A tryptophan on one of the target's helices offered the site's largest aromatic surface, with leucine and valine nearby and charged residues around the margins. The target was an antitoxin component family protein from a toxin-antitoxin system of Ectothiorhodospiraceae, and the binder was a 90-residue minibinder. All structures and effects on binding were computed by prediction, and none was measured.

Target sequence: MKMESQSELGAELAYYLGDLESRELVALQWGDWAALHRLTEQGVAARHAARMRSRVSASVFDRCVMPRTTLQSKAPSARLSTLQSERAVRVAHIYALATRAFGDRDRGSAWLQRANAALDGNAPSDLLTNEAGARCIEQLLGRLEHGVAA

Starting binder sequence: SSEGNKIDIDDYLEALFEKLGIEDEDVRKEIARELMRQGKKFGAGLAVEEADGKRVFKFPSEEDMARFLREFVKAVKKIVEKHEEEEEEQ

Here is the predicted structure of the unmutated complex.
Amino acid sequence: MKMESQSELGAELAYYLGDLESRELVALQWGDWAALHRLTEQGVAARHAARMRSRVSASVFDRCVMPRTTLQSKAPSARLSTLQSERAVRVAHIYALATRAFGDRDRGSAWLQRANAALDGNAPSDLLTNEAGARCIEQLLGRLEHGVAA
Amino acid sequence: SSEGNKIDIDDYLEALFEKLGIEDEDVRKEIARELMRQGKKFGAGLAVEEADGKRVFKFPSEEDMARFLREFVKAVKKIVEKHEEEEEEQ
């Protein structure tokens, strides 16, 4: 279970964050979470953020990571700030967890963007503007994945 | 090093060997053979698409690549465990 869950998460993070360097991909596959810290220190490349924007809804990206015009002003190889990179990693991580919980990328993404009664009618993606919200969604996904209140 | 459905084979293996501290050439060859086997199992095509002549797996979809990555990690762990047990018995 844990080994399978980590390899699935690494693959999904690569999907949302764009081209991970081989070292970062391998690190995530073997549970070296410091790889995400190193990515935020180095900065996510603007081309990878643009790819992520197309992979999550543009509204979620613009609201949770950075405005579209800010992203558009960057050369593809330019690095996002540490703060922007942390926000990008946070969104990518939650989307990856949703894919794992539902076993399907489209279903996970749809669930994140749909109004949810457990969240007083807010979509889970509405909570991704800060870490407390992300932890709330992470907990809810954990309950769904293990069959609690399915 | 990937575009969501592509893996640079040599870069990935080098990163893997470095991360796991694998120096034994027989173990490295076994892992490399397993990577090729699992890649073909999940439908990867082998291509030389980079200007620098590097070998790349191209999967039919990102989902196939995700399944490959999951299964390959399991296979690598079994190979490593087998060789550690053999060394302890010697």
């Amino acid at each position: 279970m844990k080994m399978e869950s980590q390899s699935e998460l690494g693959a999904e993070l690569a999907y949302y964050l764009g081209d991970l360097e081989s070292r970062e991909l391998v690190a995530l596959q073997w549970g070296d979470w410091a790889a995400l810290h190193r990515l935020t220190e180095q900065g996510v490349a603007a081309r990878h953020a643009a790819r992520m924007r197309s992979r999550v809804s543009a509204s979620v990206f613009d609201r949770c990571v950075m405005p579209r015009t800010t992203l558009q002003s960057k050369a593809p190889s330019a690095r996002l700030s540490t703060l922007q990179s942390e926000r990008a990693v946070r969104v990518a991580h939650i989307y990856a967890l949703a894919t794992r919980a539902f076993g399907d990328r489209d279903r996970g993404s749809a669930w994140l963007q749909r109004a949810n009664a457990a969240l007083d009618g807010n979509a889970p993606s509405d909570l991704l503007t800060n870490e407390a919200g992300a932890r709330c969604i992470e907990q809810l996904l954990g309950r769904l994945e293990h069959g609690v209140a399915a | 090093s990937s575009e969501g459905n592509k893996i640079d084979i040599d870069d990935y293996l080098e990163a893997l060997f470095e991360k796991l501290g694998i120096e034994d050439e027989d173990v490295r060859k076994e892992i490399a053979r397993e990577l090729m086997r699992q890649g073909k199992k999940f439908g990867a095509g082998l291509a030389v698409e980079e200007a620098d002549g590097k070998r790349v797996f191209k999967f039919p979809s990102e989902e196939d690549m995700a399944r490959f990555l999951r299964e390959f990690v399991k296979a690598v762990k079994k190979i490593v465990e087998k060789h550690e047990e053999e060394e302890e018995e010697q």

In the starting model, the binder's first helix lay across target Ser22, Arg23, Leu25, Val26, Gln29 and Trp30. Its third helix reached from target Tyr15 to Trp30 and the N-terminus. Each candidate was made from, and compared with, the best design so far, called the baseline. Substitutions always refer to the binder.

## Candidate 1

Given Asp11Asn, Leu16Pro and Lys77Leu, the binder was predicted to bind far worse, and no reliable complex emerged. Binder Leu16 had packed on target Val26 and Trp30, Lys77 had rested on target Met3, and Asp11 had only grazed target Ser22. Proline may have distorted the first helix, although its effect was not isolated. The starting design remained the baseline.

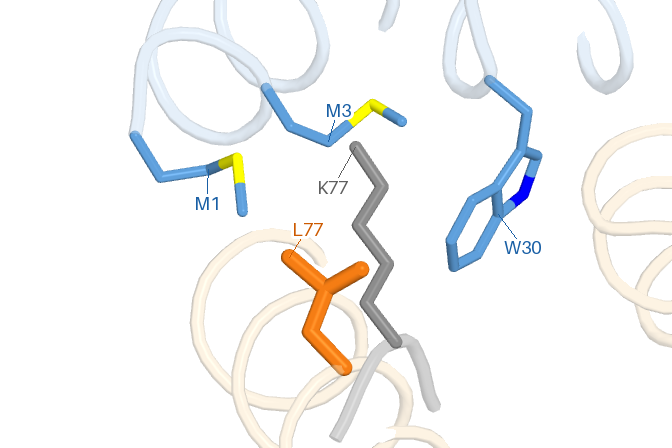
Lys77Leu near target Met1, Met3 and Trp30, with the old side chain gray, the new one orange and target residues blue. In every panel, a dashed line is a polar contact in that particular model; only those that persist from model to model count as bonds in the text.

## Candidate 2

Against the target, Met65Arg made for an essentially unchanged binder in the prediction and was not kept. The methionine had no consistent partner, whereas arginine formed a salt bridge with target Asp19. Exposed ion pairs often gain little over hydration, which may explain the result.

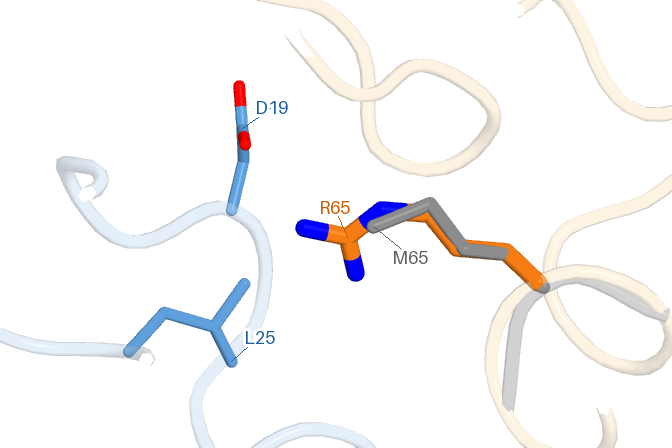
Met65Arg near target Asp19 and Leu25, with the old binder overlaid on the new pose.

## Candidate 3

Glu62Ile and the baseline were about equivalent in predicted binding, so the baseline stood. Glutamate had packed on target Tyr15 and paired with Arg51 and Arg55. Isoleucine gave up those salt bridges but packed on target Ala11, Tyr15 and Arg105, suggesting that the position did not require a charge.

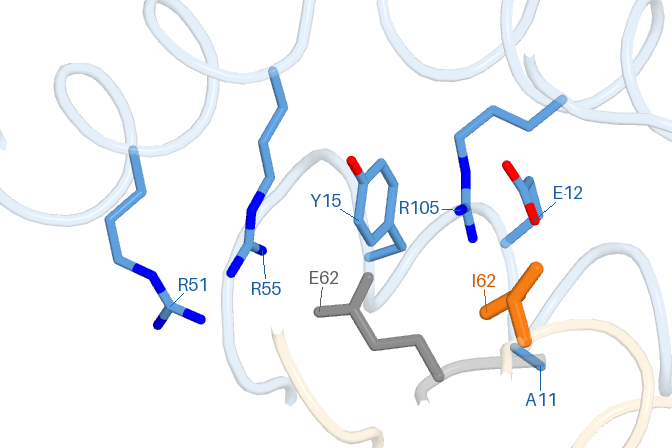
Glu62Ile among target Ala11, Tyr15, Arg51, Arg55 and Arg105.

## Candidate 4

Relative to the baseline, Leu20Glu with Lys74Ile was expected to bind about the same and was set aside. Binder Glu20 still packed on target Trp30, plausibly through its methylene groups. Binder Ile74 kept contact with target Glu4 without the salt bridge, and Leu16 lost contact with target Val26. These changes had little net cost.

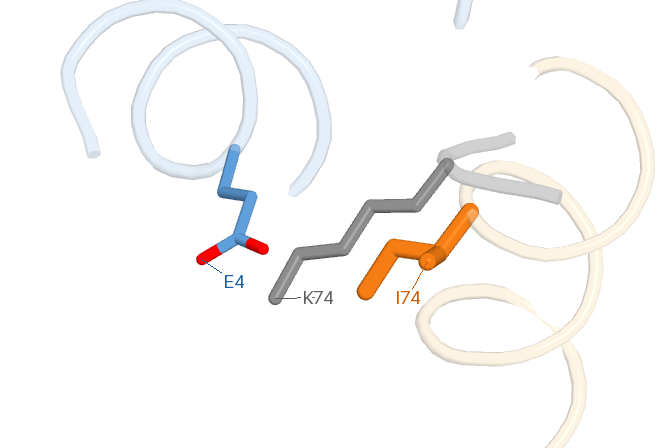
Lys74Ile beside target Glu4.

## Candidate 5

With Asp8Glu, Val73Pro and Lys78Glu, the binder was predicted to bind better, and this candidate became the baseline. Binder Pro73 kept valine's packing on target Gln29 and Trp30 and also reached Ser7. New backbone hydrogen bonds linked binder Leu69 to target Gln29 and binder Arg70 to target Ser7.

Proline usually disrupts helices, but here it may have adjusted the third helix to fit the target. Binder Glu8 merely brushed target Ser22 and Glu78 had no stable partner, yet the gain could not be assigned to proline alone.

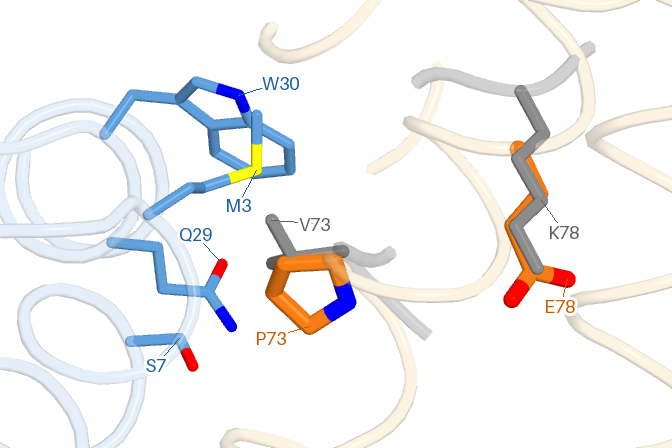
Val73Pro and Lys78Glu with target Met3, Ser7, Gln29 and Trp30.

## Candidate 6

Tyr12Met, Leu16Ile and Ala66Val made for a worse predicted binder and were discarded. Binder Tyr12 had packed on target Leu25, Val26 and Gln29 and hydrogen-bonded to Gln29, whereas methionine retained only Val26. Binder Ile16 also kept Val26 but lost Trp30. Binder Val66 gained packing on target Ala11 and Tyr15, which apparently did not offset the losses along the first helix.

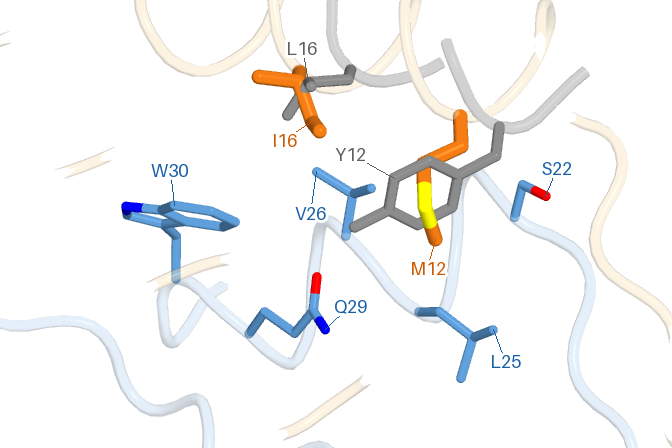
Tyr12Met and Leu16Ile facing target Leu25, Val26, Gln29 and Trp30.

## Candidate 7

Compared with the baseline, Ala66Thr was stronger in predicted binding and was carried forward. Alanine had made only marginal contact with target Ala11 and Arg105. Threonine packed on Ala11 and hydrogen-bonded to Arg105. Its methyl and hydroxyl groups seemed well matched to this mixed nonpolar and charged patch, and the gain belonged to this single substitution.

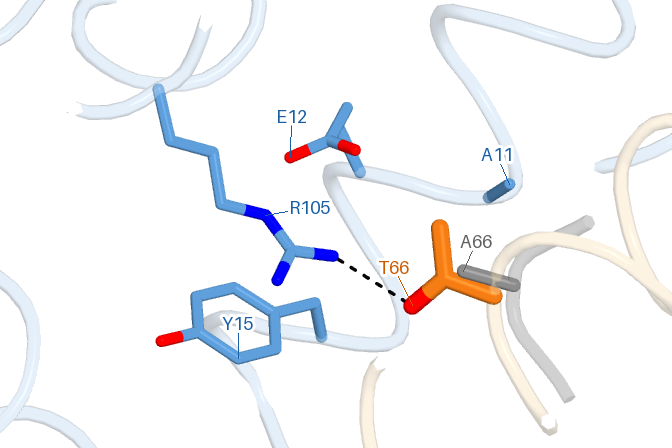
Ala66Thr near target Ala11, Glu12, Tyr15 and Arg105.

## Candidate 8

Relative to the baseline, Glu8Pro, Tyr12His and Glu18Gln were expected to bind far worse and were dropped. The binder could not be placed with confidence. Histidine shortened the side chain that had spanned target Leu25, Val26 and Gln29, glutamine removed the charge paired with target Arg23, and proline entered a binder strand. Any of these could have contributed.

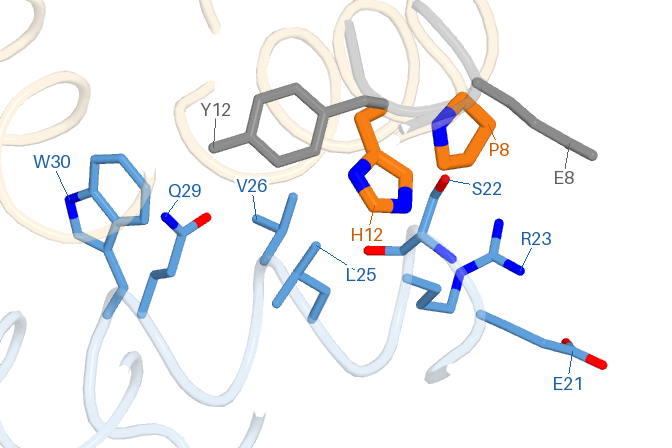
Tyr12His and Glu8Pro near target Ser22, Leu25, Val26 and Gln29, with the candidate overlaid on the earlier pose.

## Candidate 9

Given Asp11Glu, Glu62Gln and Glu63Asp, the binder was predicted to bind much as before, and the baseline was retained. Binder Gln62 stayed on target Tyr15 and replaced the salt bridges with packing and a hydrogen bond to Arg55. Binder Asp63 preserved glutamate's salt bridge with target Arg105, while position 11 still only skimmed target Ser22. The charge at position 62 again appeared dispensable.

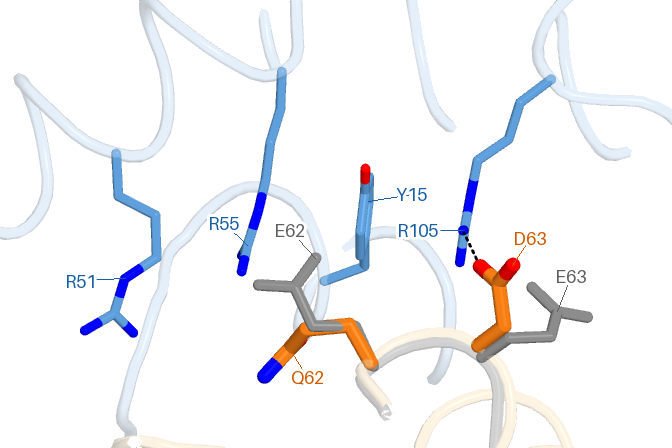
Glu62Gln and Glu63Asp with target Tyr15, Arg51, Arg55 and Arg105.

## Candidate 10

Tyr12Arg, Leu16Ala and Glu62Phe made for a far worse predicted binder, with no dependable pose, and were not kept. The first two removed the ring and the leucine side chain that had together covered the target from Leu25 to Trp30. That loss was a plausible cause, although crowding by phenylalanine near target Tyr15 could not be excluded.

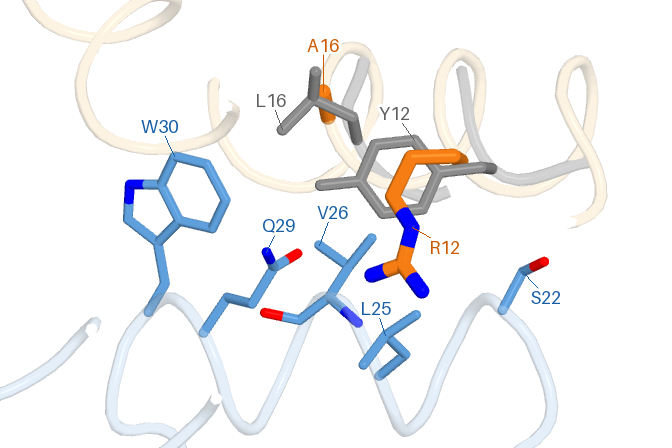
Tyr12Arg and Leu16Ala near target Leu25, Val26, Gln29 and Trp30, with the candidate overlaid on the earlier pose.

## Candidate 11

Compared with the baseline, Tyr12Phe was far weaker in predicted binding and was discarded. Removing only the hydroxyl eliminated the hydrogen bond to target Gln29 and the packing on Leu25 and Gln29, leaving contact with Val26. The hydroxyl therefore seemed to hold the ring in place. The contacts did not explain why the combination containing Tyr12Met, which lost the same interactions, had suffered less.

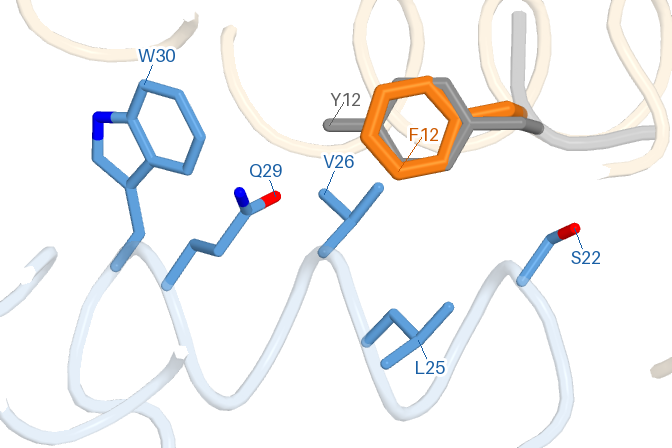
Tyr12Phe facing target Leu25, Val26 and Gln29.

## Candidate 12

Relative to the baseline, Glu8Arg with Lys74Arg was expected to bind about the same and was not adopted. Binder position 8 remained at the fringe of target Ser22 despite the charge reversal. Binder Arg74 added a salt bridge to the existing packing on target Glu4. As with Lys74Ile, this ion pair seemed to matter little.

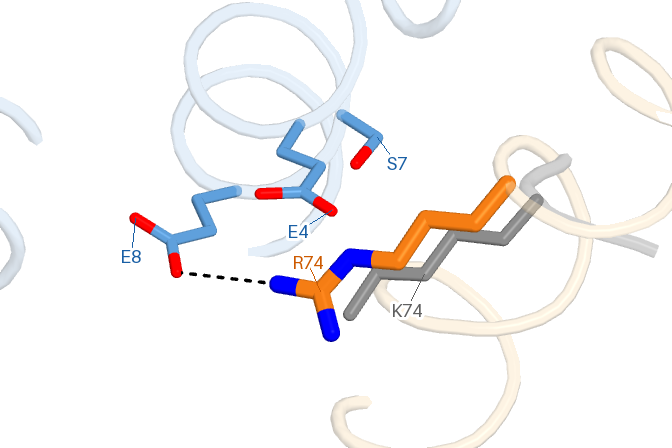
Lys74Arg near target Glu4, Ser7 and Glu8.

## Candidate 13

With Glu62Ala and Lys77Glu, the binder was predicted to bind better, and both substitutions entered the baseline. Binder Ala62 kept contact with target Tyr15 without the salt bridges to Arg51 and Arg55. Binder Lys77 had packed only on target Met3, whereas Glu77 also reached Met1 and hydrogen-bonded to the Met3 backbone. Binder Lys74 lost contact with target Glu4.

Unlike lysine, a carboxylate can accept a hydrogen bond from a backbone amide, which may have secured the target's N-terminal loop. Neither substitution was tested alone.

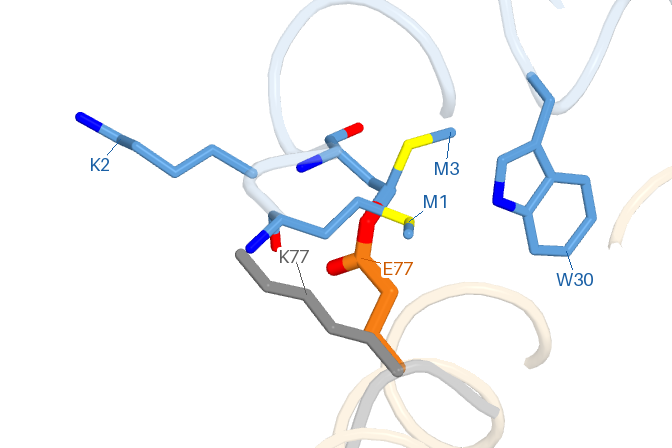
Lys77Glu with target Met1, Lys2, Met3 and Trp30.

## Candidate 14

Leu16Arg and Thr66Ile made for a far worse predicted binder and were dropped. No credible complex was obtained. Arginine put a charge where leucine had packed on target Val26 and Trp30, and isoleucine removed the hydroxyl that had bonded to target Arg105. Both were plausible liabilities.

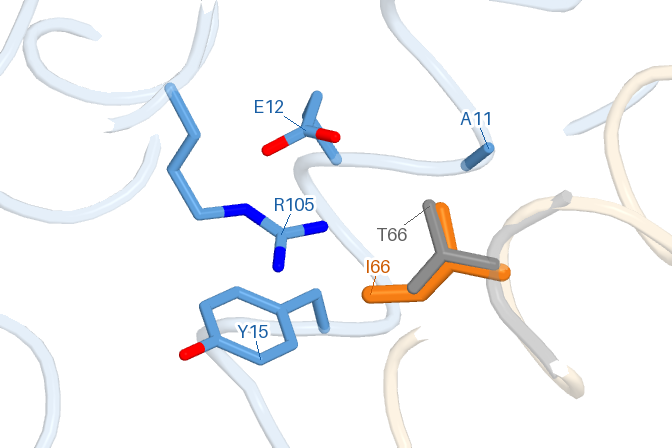
Thr66Ile near target Ala11, Tyr15 and Arg105, with the candidate overlaid on the earlier pose.

## Candidate 15

Compared with the baseline, Lys19Tyr, Leu20Met and Pro73Ile were far weaker in predicted binding and were not kept. Binder Tyr19 exchanged the salt bridge to target Asp32 for a hydrogen bond and added packing on Ala27 and Trp30. Binder Met20 and Ile73 kept their predecessors' partners.

These local contacts did not explain the decline. However, backbone hydrogen bonds from binder Tyr12 to target Ser22 and from binder Arg70 to target Ser7 disappeared, as did binder Leu69's packing on target Ala11. The helices may therefore have sat less well.

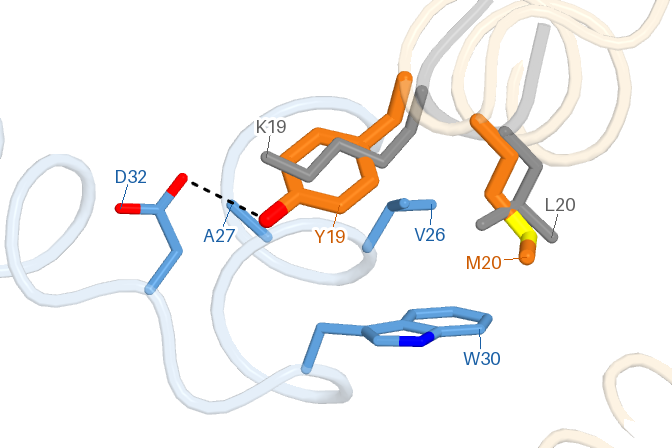
Lys19Tyr and Leu20Met with target Val26, Ala27, Trp30 and Asp32.

## Candidate 16

Relative to the baseline, Tyr12Thr, Ala62Met and Pro73Gln were expected to bind far worse and were discarded. No pose was well supported. Threonine was probably too short to reproduce tyrosine's contacts with target Leu25, Val26 and Gln29. The proline against target Ser7, Gln29 and Trp30 was also lost, and a longer side chain faced target Tyr15, so the cause remained unresolved.

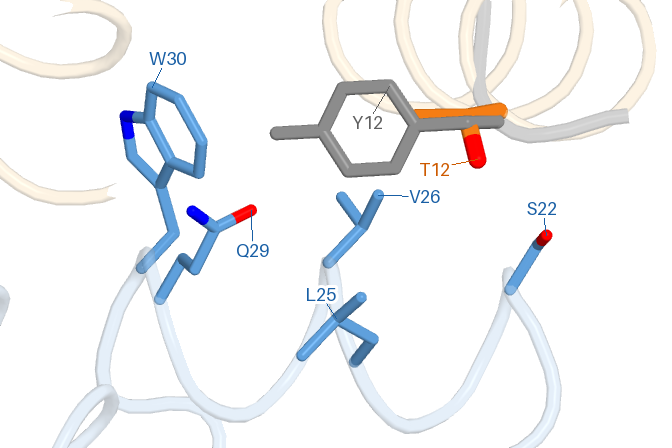
Tyr12Thr near target Ser22, Leu25, Val26 and Gln29, with the candidate overlaid on the earlier pose.

## Final design and target preferences

Candidate 13 was the best design, carrying Asp8Glu, Glu62Ala, Ala66Thr, Val73Pro, Lys77Glu and Lys78Glu. It had a confidently modelled interface and was predicted to bind far better than the starting design.

Final binder sequence: SSEGNKIEIDDYLEALFEKLGIEDEDVRKEIARELMRQGKKFGAGLAVEEADGKRVFKFPSAEDMTRFLREFPKAVEEIVEKHEEEEEEQ

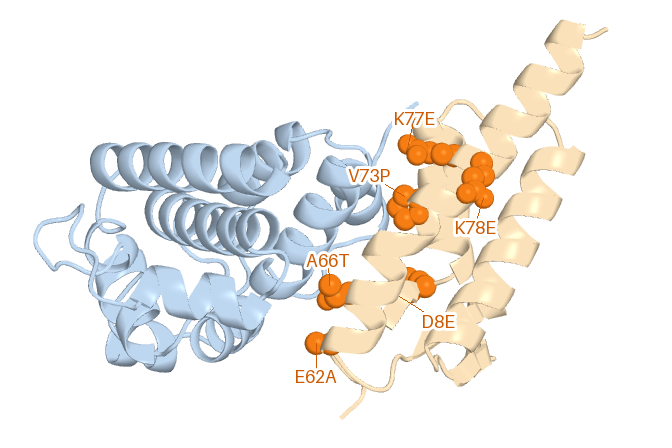
The final complex, with the target pale blue, the binder pale orange and side chains that differ from the start as orange spheres.

On the binder's first helix, the predictions favored Tyr12, with its ring on target Leu25 and Val26 and its hydroxyl available to Gln29. They also favored Leu16 against target Val26 and Trp30, although that position was only changed in combinations. Binder Ala15, Lys19 and Leu20 completed this face.

On the third helix, the clearest preference was for a small hydroxyl-bearing side chain, Thr66, between target Ala11 and Arg105. Binder Pro73 near target Trp30 and an acidic residue at position 77 near the target's N-terminus each belonged to a favorable combination. Position 62 accepted alanine, isoleucine or glutamine against target Tyr15.

The predictions argued against replacing binder Tyr12, even with phenylalanine, and for caution in changing Leu16 or Pro73. Adding salt bridges at binder positions 65 and 74 brought no evident benefit. Overall, they favored close packing around the target's Leu25 to Trp30 stretch, supported by well-placed hydrogen bonds.